# Side-chain swaps in a nanobody against a Methanospirillum protein

A glutamate on a surface loop was the lone acidic residue in the site this nanobody faced. Around it lay leucines, tyrosines and basic side chains, spread over strands, helices and the loop itself. The target was a plasmid stabilization system protein from Methanospirillum, or possibly one domain of it.

Target sequence: MYTLHYSNHAKRALKNLDHQVGKRIYQILESIKENPRAHIEEMKRPKGAEILYKYRIGEYRVIMSLYDNELVVLVIDIGPRRIIYKKYGGKG

Starting nanobody sequence: QVQLQESGGGLVQAGGSLRLSCAASGNTFSDKSMGWYRQAPGKEREFVAAIYDNGLTRYADSVKGRFTISRDNAKNTVYLQMNSLKPEDTAVYYCASDFLRYWGQGTQVTVSS

Here is the predicted structure of the unmutated complex.
């Protein structure tokens, strides 16, 4: 079973969401940590960038990194689709 | 706007060590993911190491166990300690911020046999 870690940025992003949306996202992330690779997709990134993963929750995207040997999911960012793809995405 | 200045590159014999530094200007260093990338002649830029704002680190397989990334938020500086250097580590090393949004001019590392 993986453990969830949040970047400081991701914690602030979750806190700044509408309360019901933030609670739902938190609960969904707690549920997928048992087998994160069954739920997440690799994000298209610029060449040479580290590998990141995304998970879709409605209009929101959760950006994650995986540490398979340590069984850690690092939540890096949470936000609306357009903002997330602008920040992390490759050529569209 | 973030400005990044790398230093500490040079010529070193195989098996040697170097420590790279990257000084960041700006007030939000502690809020940013920082990383090192490198580019050898004729090759694409490749990821070397990252350190996130919560202190977690990540390394490319080719450097794991030999390189260590660290940060000093009081000095707005990120470091790359490079041990057991190989000729294959020869490249220009770039400091980057915020998942490649900002990056520096680079510092040359040359490892001779």
């Amino acid at each position: 079973m993986y453990t969830l870690h949040y970047s400081n940025h991701a914690k602030r992003a979750l806190k700044n969401l509408d309360h019901q949306v933030g609670k739902r996202i938190y609960q969904i992330l707690e549920s997928i940590k048992e087998n994160p690779r069954a739920h997440i997709e690799e994000m298209k990134r610029p060449k040479g960038a580290e590998i990141l993963y995304k998970y879709r929750i409605g209009e929101y995207r959760v950006i994650m990194s995986l540490y398979d040997n340590e069984l850690v999911v690092l939540v890096i960012d949470i936000g609306p689709r357009r903002i997330i793809y602008k920040k992390y995405g490759g050529k569209g | 706007q973030v400005q990044l200045q790398e230093s500490g590159g040079g010529l070193v014999q195989a098996g040697g060590s170097l420590r790279l530094s990257c000084a960041a200007s700006g007030n939000t260093f502690s809020d940013k993911s920082m990383g090192w990338y490198r580019q050898a002649p004729g090759k694409e830029r490749e990821f070397v190491a990252a350190i996130y704002d919560n202190g977690l680190t990540r390394y490319a397989d080719s450097v794991k166990g030999r390189f260590t990334i660290s940060r000093d938020n009081a000095k707005n500086t990120v470091y790359l300690q490079m041990n057991s250097l190989k000729p294959e580590d020869t490249a220009v090393y770039y400091c980057a911020s915020d998942f490649l949004r900002y990056w520096g001019q680079g510092t040359q590392v040359t490892v001779s046999s």

Every structure and outcome here reflects a computed picture of the interface, and none came from an experiment. Residues are numbered sequentially along each chain, not by an antibody scheme.

In the starting model, the binder's CDR2 ran along the target from His5 to His9 and from Ser65 to Tyr67, while CDR3 lay against Leu52, Ile76 and Tyr88. The framework met the loop carrying that glutamate, Glu50. Each round made one swap in the incumbent, the best design up to that point.

## Round 1: Phe99Ile

The predicted grip of the Phe99Ile variant on the target loosened. In CDR3, Phe99 had rested against the target's Glu50, Leu52, Ile76 and Tyr88. Isoleucine kept all but Glu50, and small gains at the binder's Tyr37 and Tyr52 did not compensate. A branched side chain may have suited this surface less well than a flat ring. Phe99 stayed.

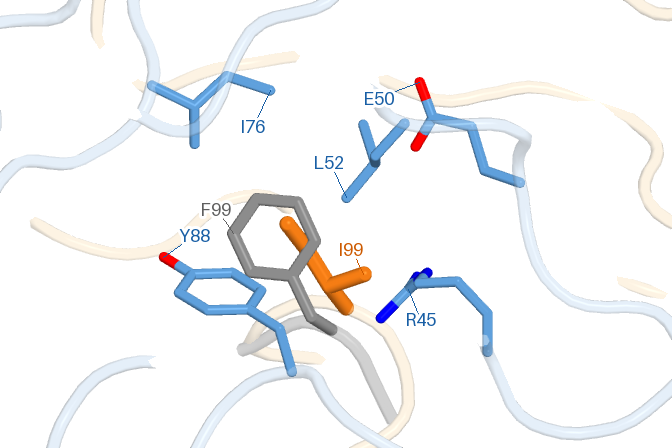
Phe99Ile, with the old side chain gray, the new one orange, and the target's Glu50, Leu52, Ile76 and Tyr88 blue. The close-ups each come from a single predicted structure, whose polar contacts are dashed; some don't hold up in repeat predictions, and the text doesn't count them.

## Round 2: Tyr52Arg

After Tyr52Arg, the predicted affinity was much lower. This CDR2 tyrosine had leaned on the target's Leu74, but with arginine the binder could not be placed reliably. A positive charge beside a hydrophobic strand residue was a plausible cause, though no trustworthy contacts were available to check it. The swap was dropped.

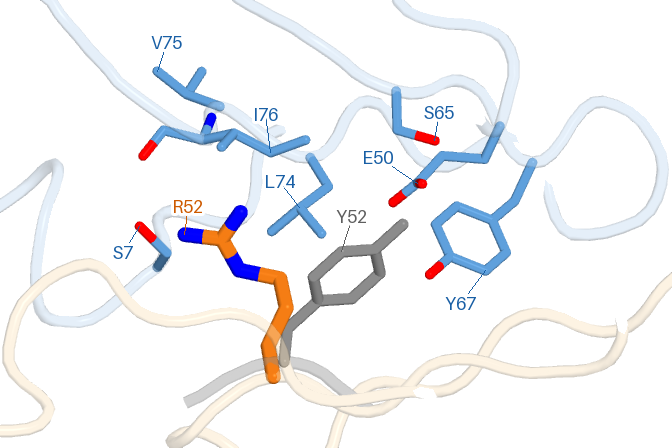
Tyr52Arg laid onto the earlier design's pose, near the target's Glu50, Leu74 and Ile76.

## Round 3: Leu56Phe

Carrying Leu56Phe, the binder improved on the incumbent in predicted binding. In CDR2, Leu56 had touched the target's His5 and Leu74. Phenylalanine kept both and also reached Tyr67 and Val72, so the broader ring probably covered this patch of strands more fully. The variant became the incumbent.

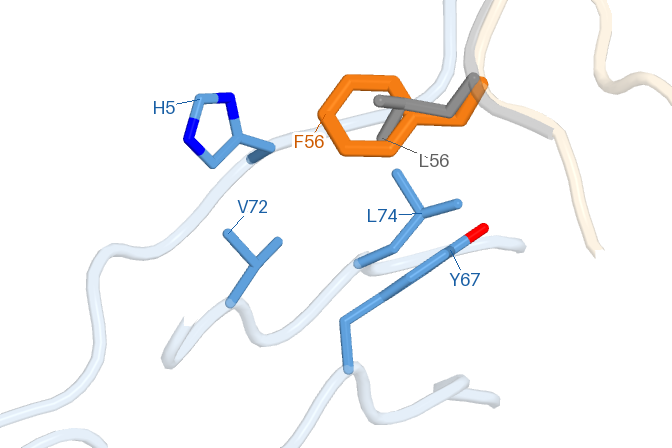
Leu56Phe among the target's His5, Tyr67, Val72 and Leu74.

## Round 4: Tyr52Asp

The modelled grip of the Tyr52Asp variant loosened sharply. In the new incumbent, Tyr52 hydrogen-bonded to the target's Glu50 and lay against Leu74 and Ile76. Aspartate only grazed Ser7 and Leu74, and backbone hydrogen bonds from the binder's Phe47 and Thr57 disappeared. A short, negative side chain seemed ill suited to a hydrophobic surface bordered by a glutamate. Tyr52 stayed.

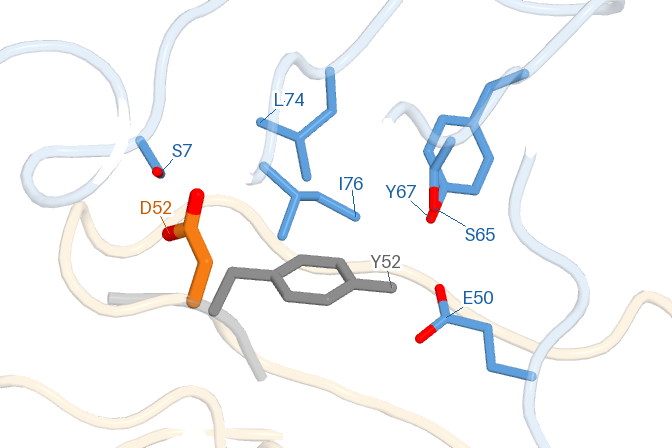
Tyr52Asp near the target's Ser7, Glu50, Leu74 and Ile76.

## Round 5: Asp53Gln

After Asp53Gln, the computed affinity was much lower. Asp53, in CDR2, had hydrogen-bonded to the backbone of the target's Asn8 and His9 at the start of a helix, where exposed amide groups often welcome a carboxylate. The longer, neutral glutamine presumably could not cap the helix in that way, and the variant had no dependable pose. It was set aside.

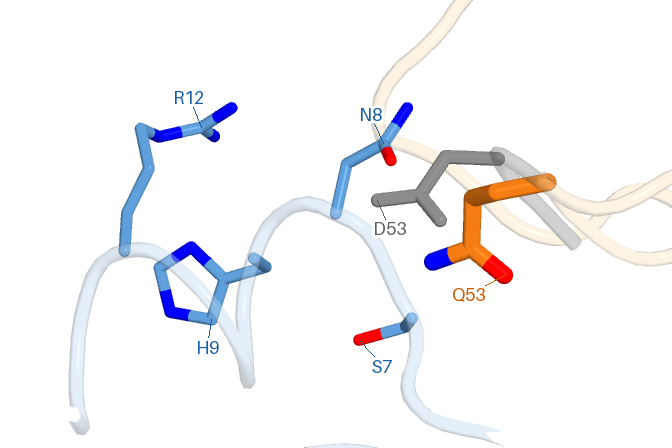
Asp53Gln beside the target's Ser7, Asn8, His9 and Arg12.

## Round 6: Arg58Lys

With Arg58Lys, the binder surpassed the incumbent in predicted binding. Like arginine, lysine at this CDR2 position hydrogen-bonded to the target's Ser65 and the backbone of Leu66, and rested on Tyr67. Elsewhere, the binder's Tyr37 gained contact with Ala49 and Tyr52 settled against Glu50, while Phe56 lost Val72. These small shifts did not clearly explain the gain. Lys58 was carried forward alongside Phe56.

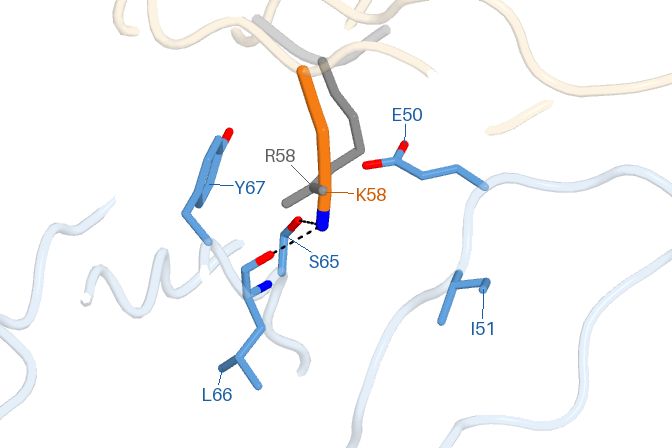
Arg58Lys next to the target's Ser65, Leu66 and Tyr67.

## Round 7: Phe99Leu

The predicted hold of the Phe99Leu variant weakened. Leucine kept the target's Tyr88 but lost Leu52 and Ile76, and the neighboring salt bridge from the binder's Asp98 to Lys87 disappeared. Together with the isoleucine result, this suggested that hydrophobicity alone was insufficient here. Phe99 was retained.

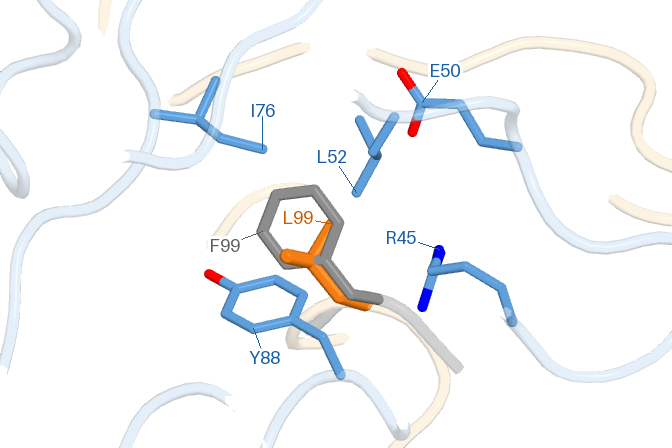
Phe99Leu facing the target's Leu52, Ile76 and Tyr88.

## Round 8: Thr57Ile

After Thr57Ile, the expected affinity was about the same. This CDR2 residue bonded to the target's Tyr67 through its own backbone, and isoleucine preserved that hydrogen bond. The threonine hydroxyl therefore appeared dispensable, but with nothing gained, the incumbent stood.

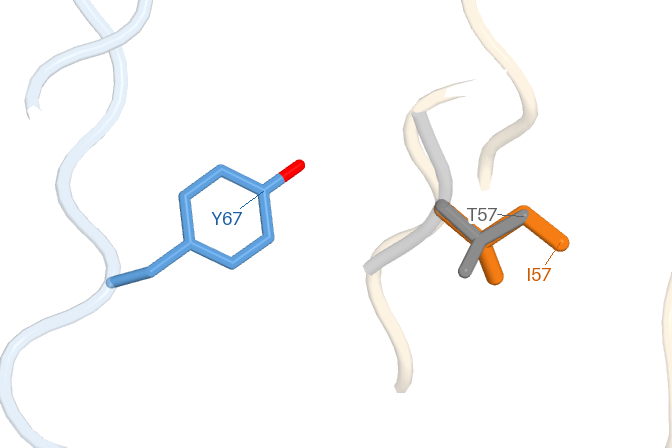
Thr57Ile beside the target's Tyr67.

## Round 9: Asp53Asn

Carrying Asp53Asn, the binder fell far behind the incumbent in modelled binding. Asparagine kept the hydrogen bonds with the target's Asn8 but lost the one to the His9 backbone and the contact with Ser7. The binder's Asp98 also parted from Lys87. Since asparagine nearly matches aspartate in shape, the missing charge was the likely cause. Asp53 stayed.

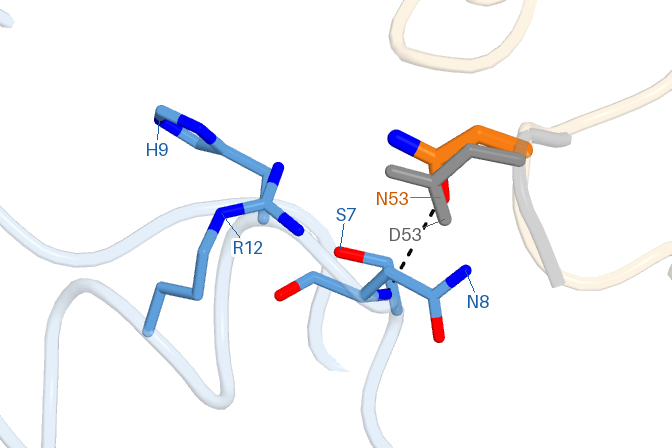
Asp53Asn at the target's Ser7, Asn8 and His9.

## Round 10: Phe56Tyr

The predicted grip of the Phe56Tyr variant neither tightened nor loosened. Tyrosine kept the ring against the target's His5, Tyr67 and Leu74, touched Val72, and added a hydrogen bond to His5. That bond may merely have repaid the cost of drawing a hydroxyl out of water. Phe56 remained.

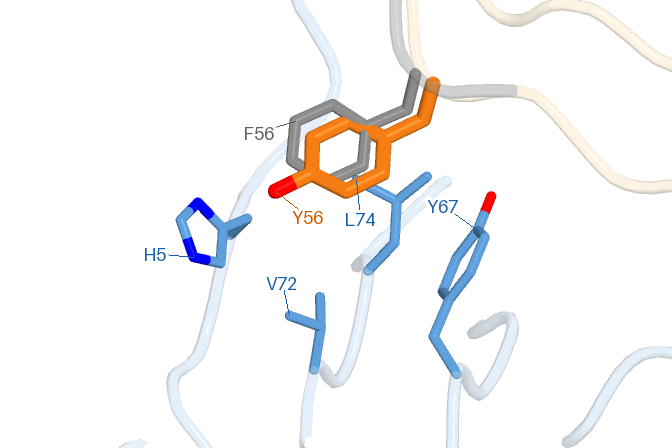
Phe56Tyr among the target's His5, Tyr67, Val72 and Leu74.

## Round 11: Asn54Val

After Asn54Val, the computed affinity was essentially unchanged. Valine gave up this CDR2 residue's hydrogen bond to the backbone of the target's Tyr6 but still touched Ser7. Around Glu50, the binder's Tyr37 and Phe99 gained contact as Tyr52 lost it. Either the Tyr6 bond contributed little or the rearrangement offset its loss. Asn54 was kept.

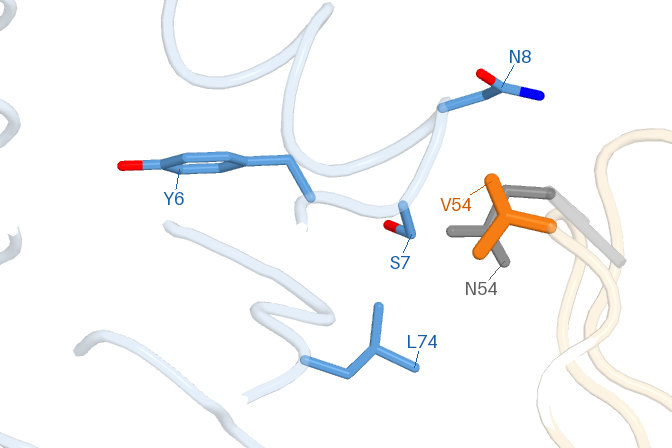
Asn54Val near the target's Tyr6, Ser7 and Asn8.

## Round 12: Phe99Tyr

With Phe99Tyr, the binder roughly matched the incumbent in predicted binding. The ring left the target's Leu52 and Ile76 and lay against Lys87 and Tyr88, while the binder's Asp98 lost its salt bridge. Leucine had suffered similar losses and fared worse, so an aromatic ring seemed to matter more than its exact partners. The incumbent stood.

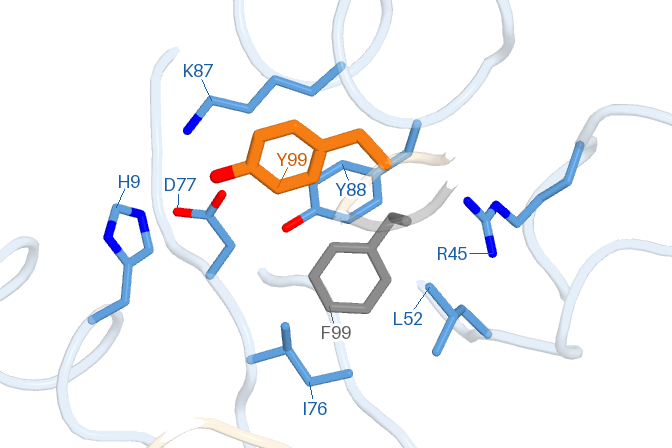
Phe99Tyr with the target's Leu52, Ile76, Lys87 and Tyr88.

## Round 13: Tyr52Gln

The modelled grip of the Tyr52Gln variant held about steady. Glutamine kept the target's Leu74 but gave up Ile76 and all contact with Glu50, while the binder's Phe56 regained Val72. Neither the ring nor its hydrogen bond appeared essential, and glutamine may have succeeded where arginine and aspartate had not because it was uncharged. Tyr52 nevertheless stayed, as nothing was gained.

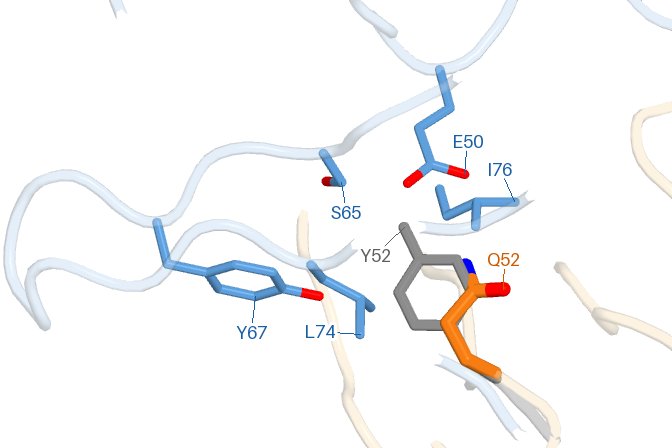
Tyr52Gln near the target's Glu50, Leu74 and Ile76.

## Round 14: Asp53Glu

After Asp53Glu, the predicted affinity was far lower. Glutamate preserved the charge but only brushed the target's Ser7, Asn8 and His9, without aspartate's hydrogen bonds. The binder's adjacent Asn54 also lost its bond to Tyr6. One extra methylene apparently put the carboxylate out of register with the helix, so charge alone did not suffice. The swap was discarded.

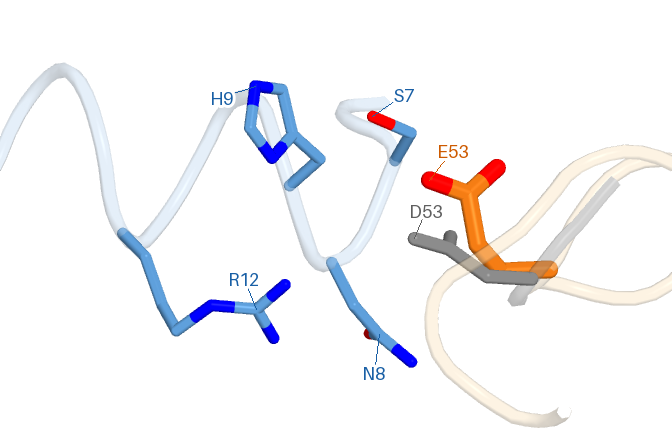
Asp53Glu beside the target's Ser7, Asn8, His9 and Arg12.

## Round 15: Tyr52Pro

Carrying Tyr52Pro, the binder was severely impaired in predicted binding relative to the incumbent. Proline touched only the target's Leu74, as glutamine had, but the binder also lost Thr57's backbone bond to Tyr67 and Asp98's salt bridge to Lys87. A new salt bridge from its Lys58 to Glu50 did not rescue it. Proline's rigid backbone may have distorted CDR2. Tyr52 remained.

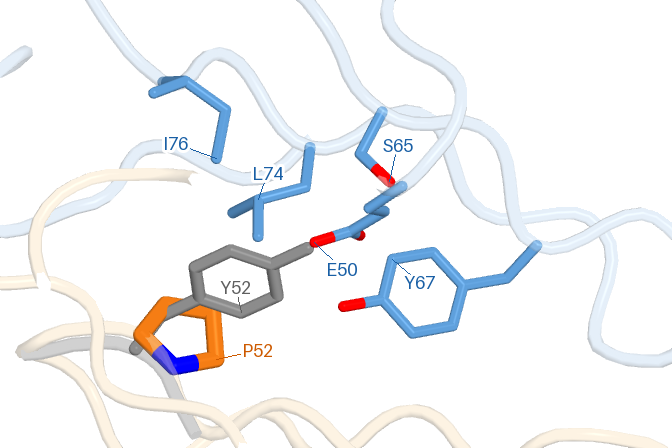
Tyr52Pro near the target's Glu50, Tyr67, Leu74 and Ile76.

## Round 16: Asp53Tyr

The computed grip of the Asp53Tyr variant slackened greatly, and its placement on the target was uncertain. A bulky, neutral ring offered neither the charge nor the short reach that aspartate had seemed to need at the target's Asn8 and His9. Asp53 was retained.

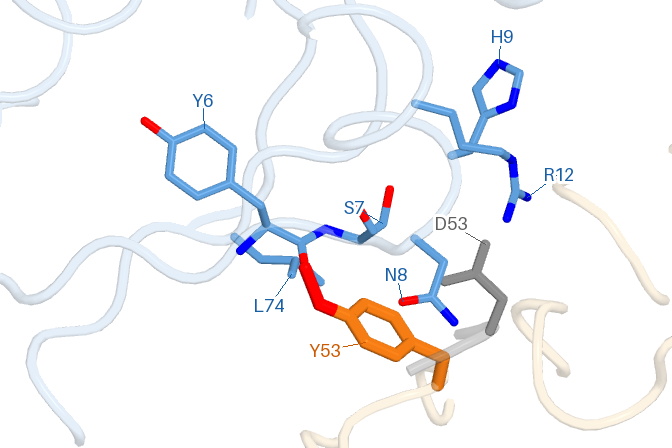
Asp53Tyr by the target's Ser7, Asn8, His9 and Arg12.

## Round 17: Thr57Val

After Thr57Val, the expected affinity hardly moved. Valine replaced threonine's hydroxyl with a methyl group, and the backbone hydrogen bond to the target's Tyr67 persisted, just as with isoleucine. The incumbent was unchanged.

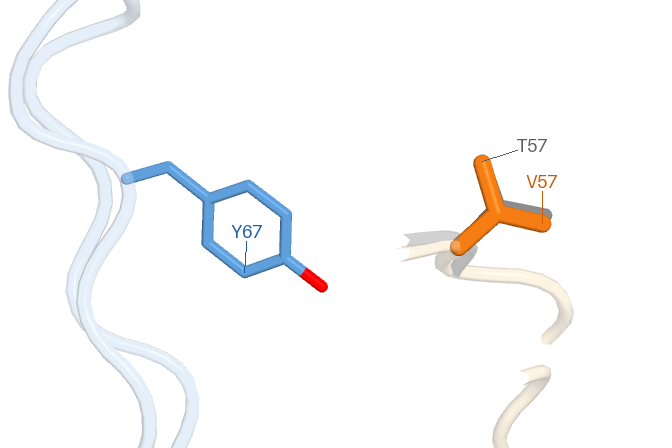
Thr57Val beside the target's Tyr67.

## Round 18: Ala50Asn

With Ala50Asn, the binder moved ahead of the incumbent in predicted binding. The binder's Ala50, in CDR2, had scarcely reached the target's Glu50, whereas asparagine rested against it. The binder's Tyr52 no longer packed against that glutamate, though it kept its hydrogen bond. A larger polar side chain probably filled the gap while suiting a charged neighbor. The variant became the incumbent.

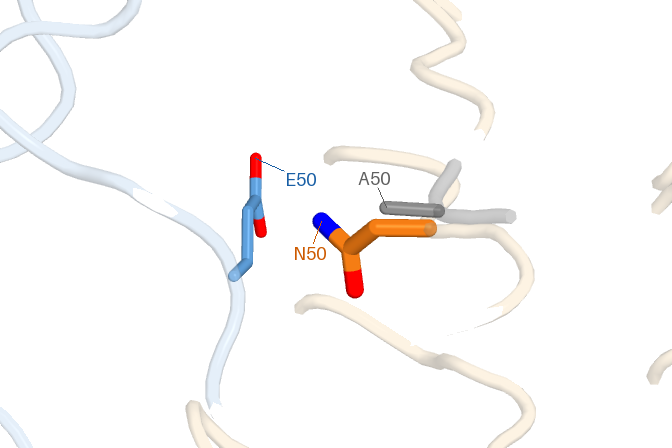
The binder's Ala50Asn opposite the target's Glu50.

## Round 19: Thr57Gln

The predicted grip of the Thr57Gln variant was neither firmer nor looser. Glutamine, longer and unbranched, maintained the same backbone hydrogen bond to the target's Tyr67. Its agreement with isoleucine and valine suggested that the side chain here had little role at the interface. Thr57 stayed.

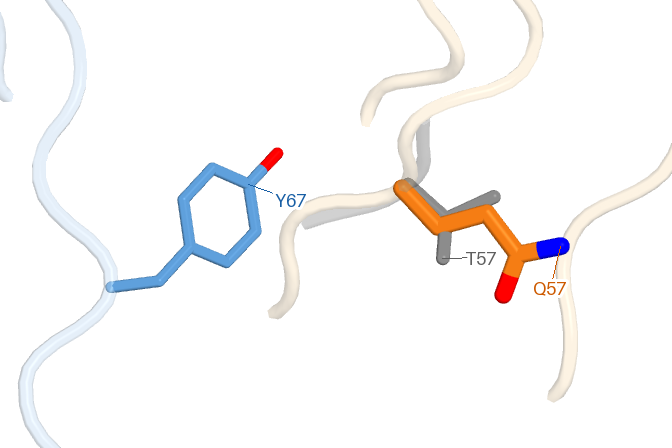
Thr57Gln beside the target's Tyr67.

## The resulting design

The best design combined Leu56Phe, Arg58Lys and Ala50Asn, all in CDR2. It was predicted to bind far better than the starting nanobody, and its interface was modelled with confidence.

Final sequence: QVQLQESGGGLVQAGGSLRLSCAASGNTFSDKSMGWYRQAPGKEREFVANIYDNGFTKYADSVKGRFTISRDNAKNTVYLQMNSLKPEDTAVYYCASDFLRYWGQGTQVTVSS

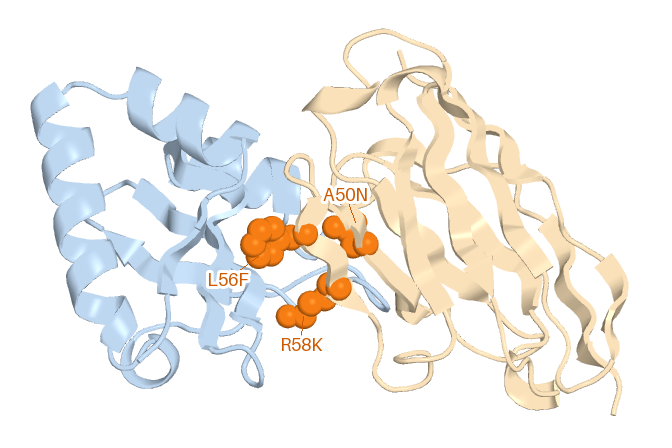
The final complex, with the target pale blue, the binder pale orange, and the side chains that differ from the start as orange spheres.

## What the target wanted from a binder

The predictions favored, above all, aspartate at binder position 53, against the backbone of the target's Asn8 and His9. Removing the charge or lengthening the side chain was very costly.

They also favored aromatic rings at binder position 56, over the target's His5, Tyr67 and Leu74, and at position 99, beside Tyr88. Phenylalanine and tyrosine served about equally, whereas the aliphatic residues tried did worse. Position 52, against the target's Leu74, accepted tyrosine or glutamine, but arginine, aspartate and proline were choices to avoid.

Lysine was preferred to arginine at position 58, by the target's Ser65 and Tyr67, and asparagine to alanine at position 50, facing Glu50. Position 57 contributed through its backbone and tolerated every side chain tried, and position 54 accepted valine.

The final model also held salt bridges from the binder's Asp31, Glu44 and Asp98 to the target's Arg12, Lys47 and Lys87, respectively. Those binder residues were never swapped, so their individual worth remained untested.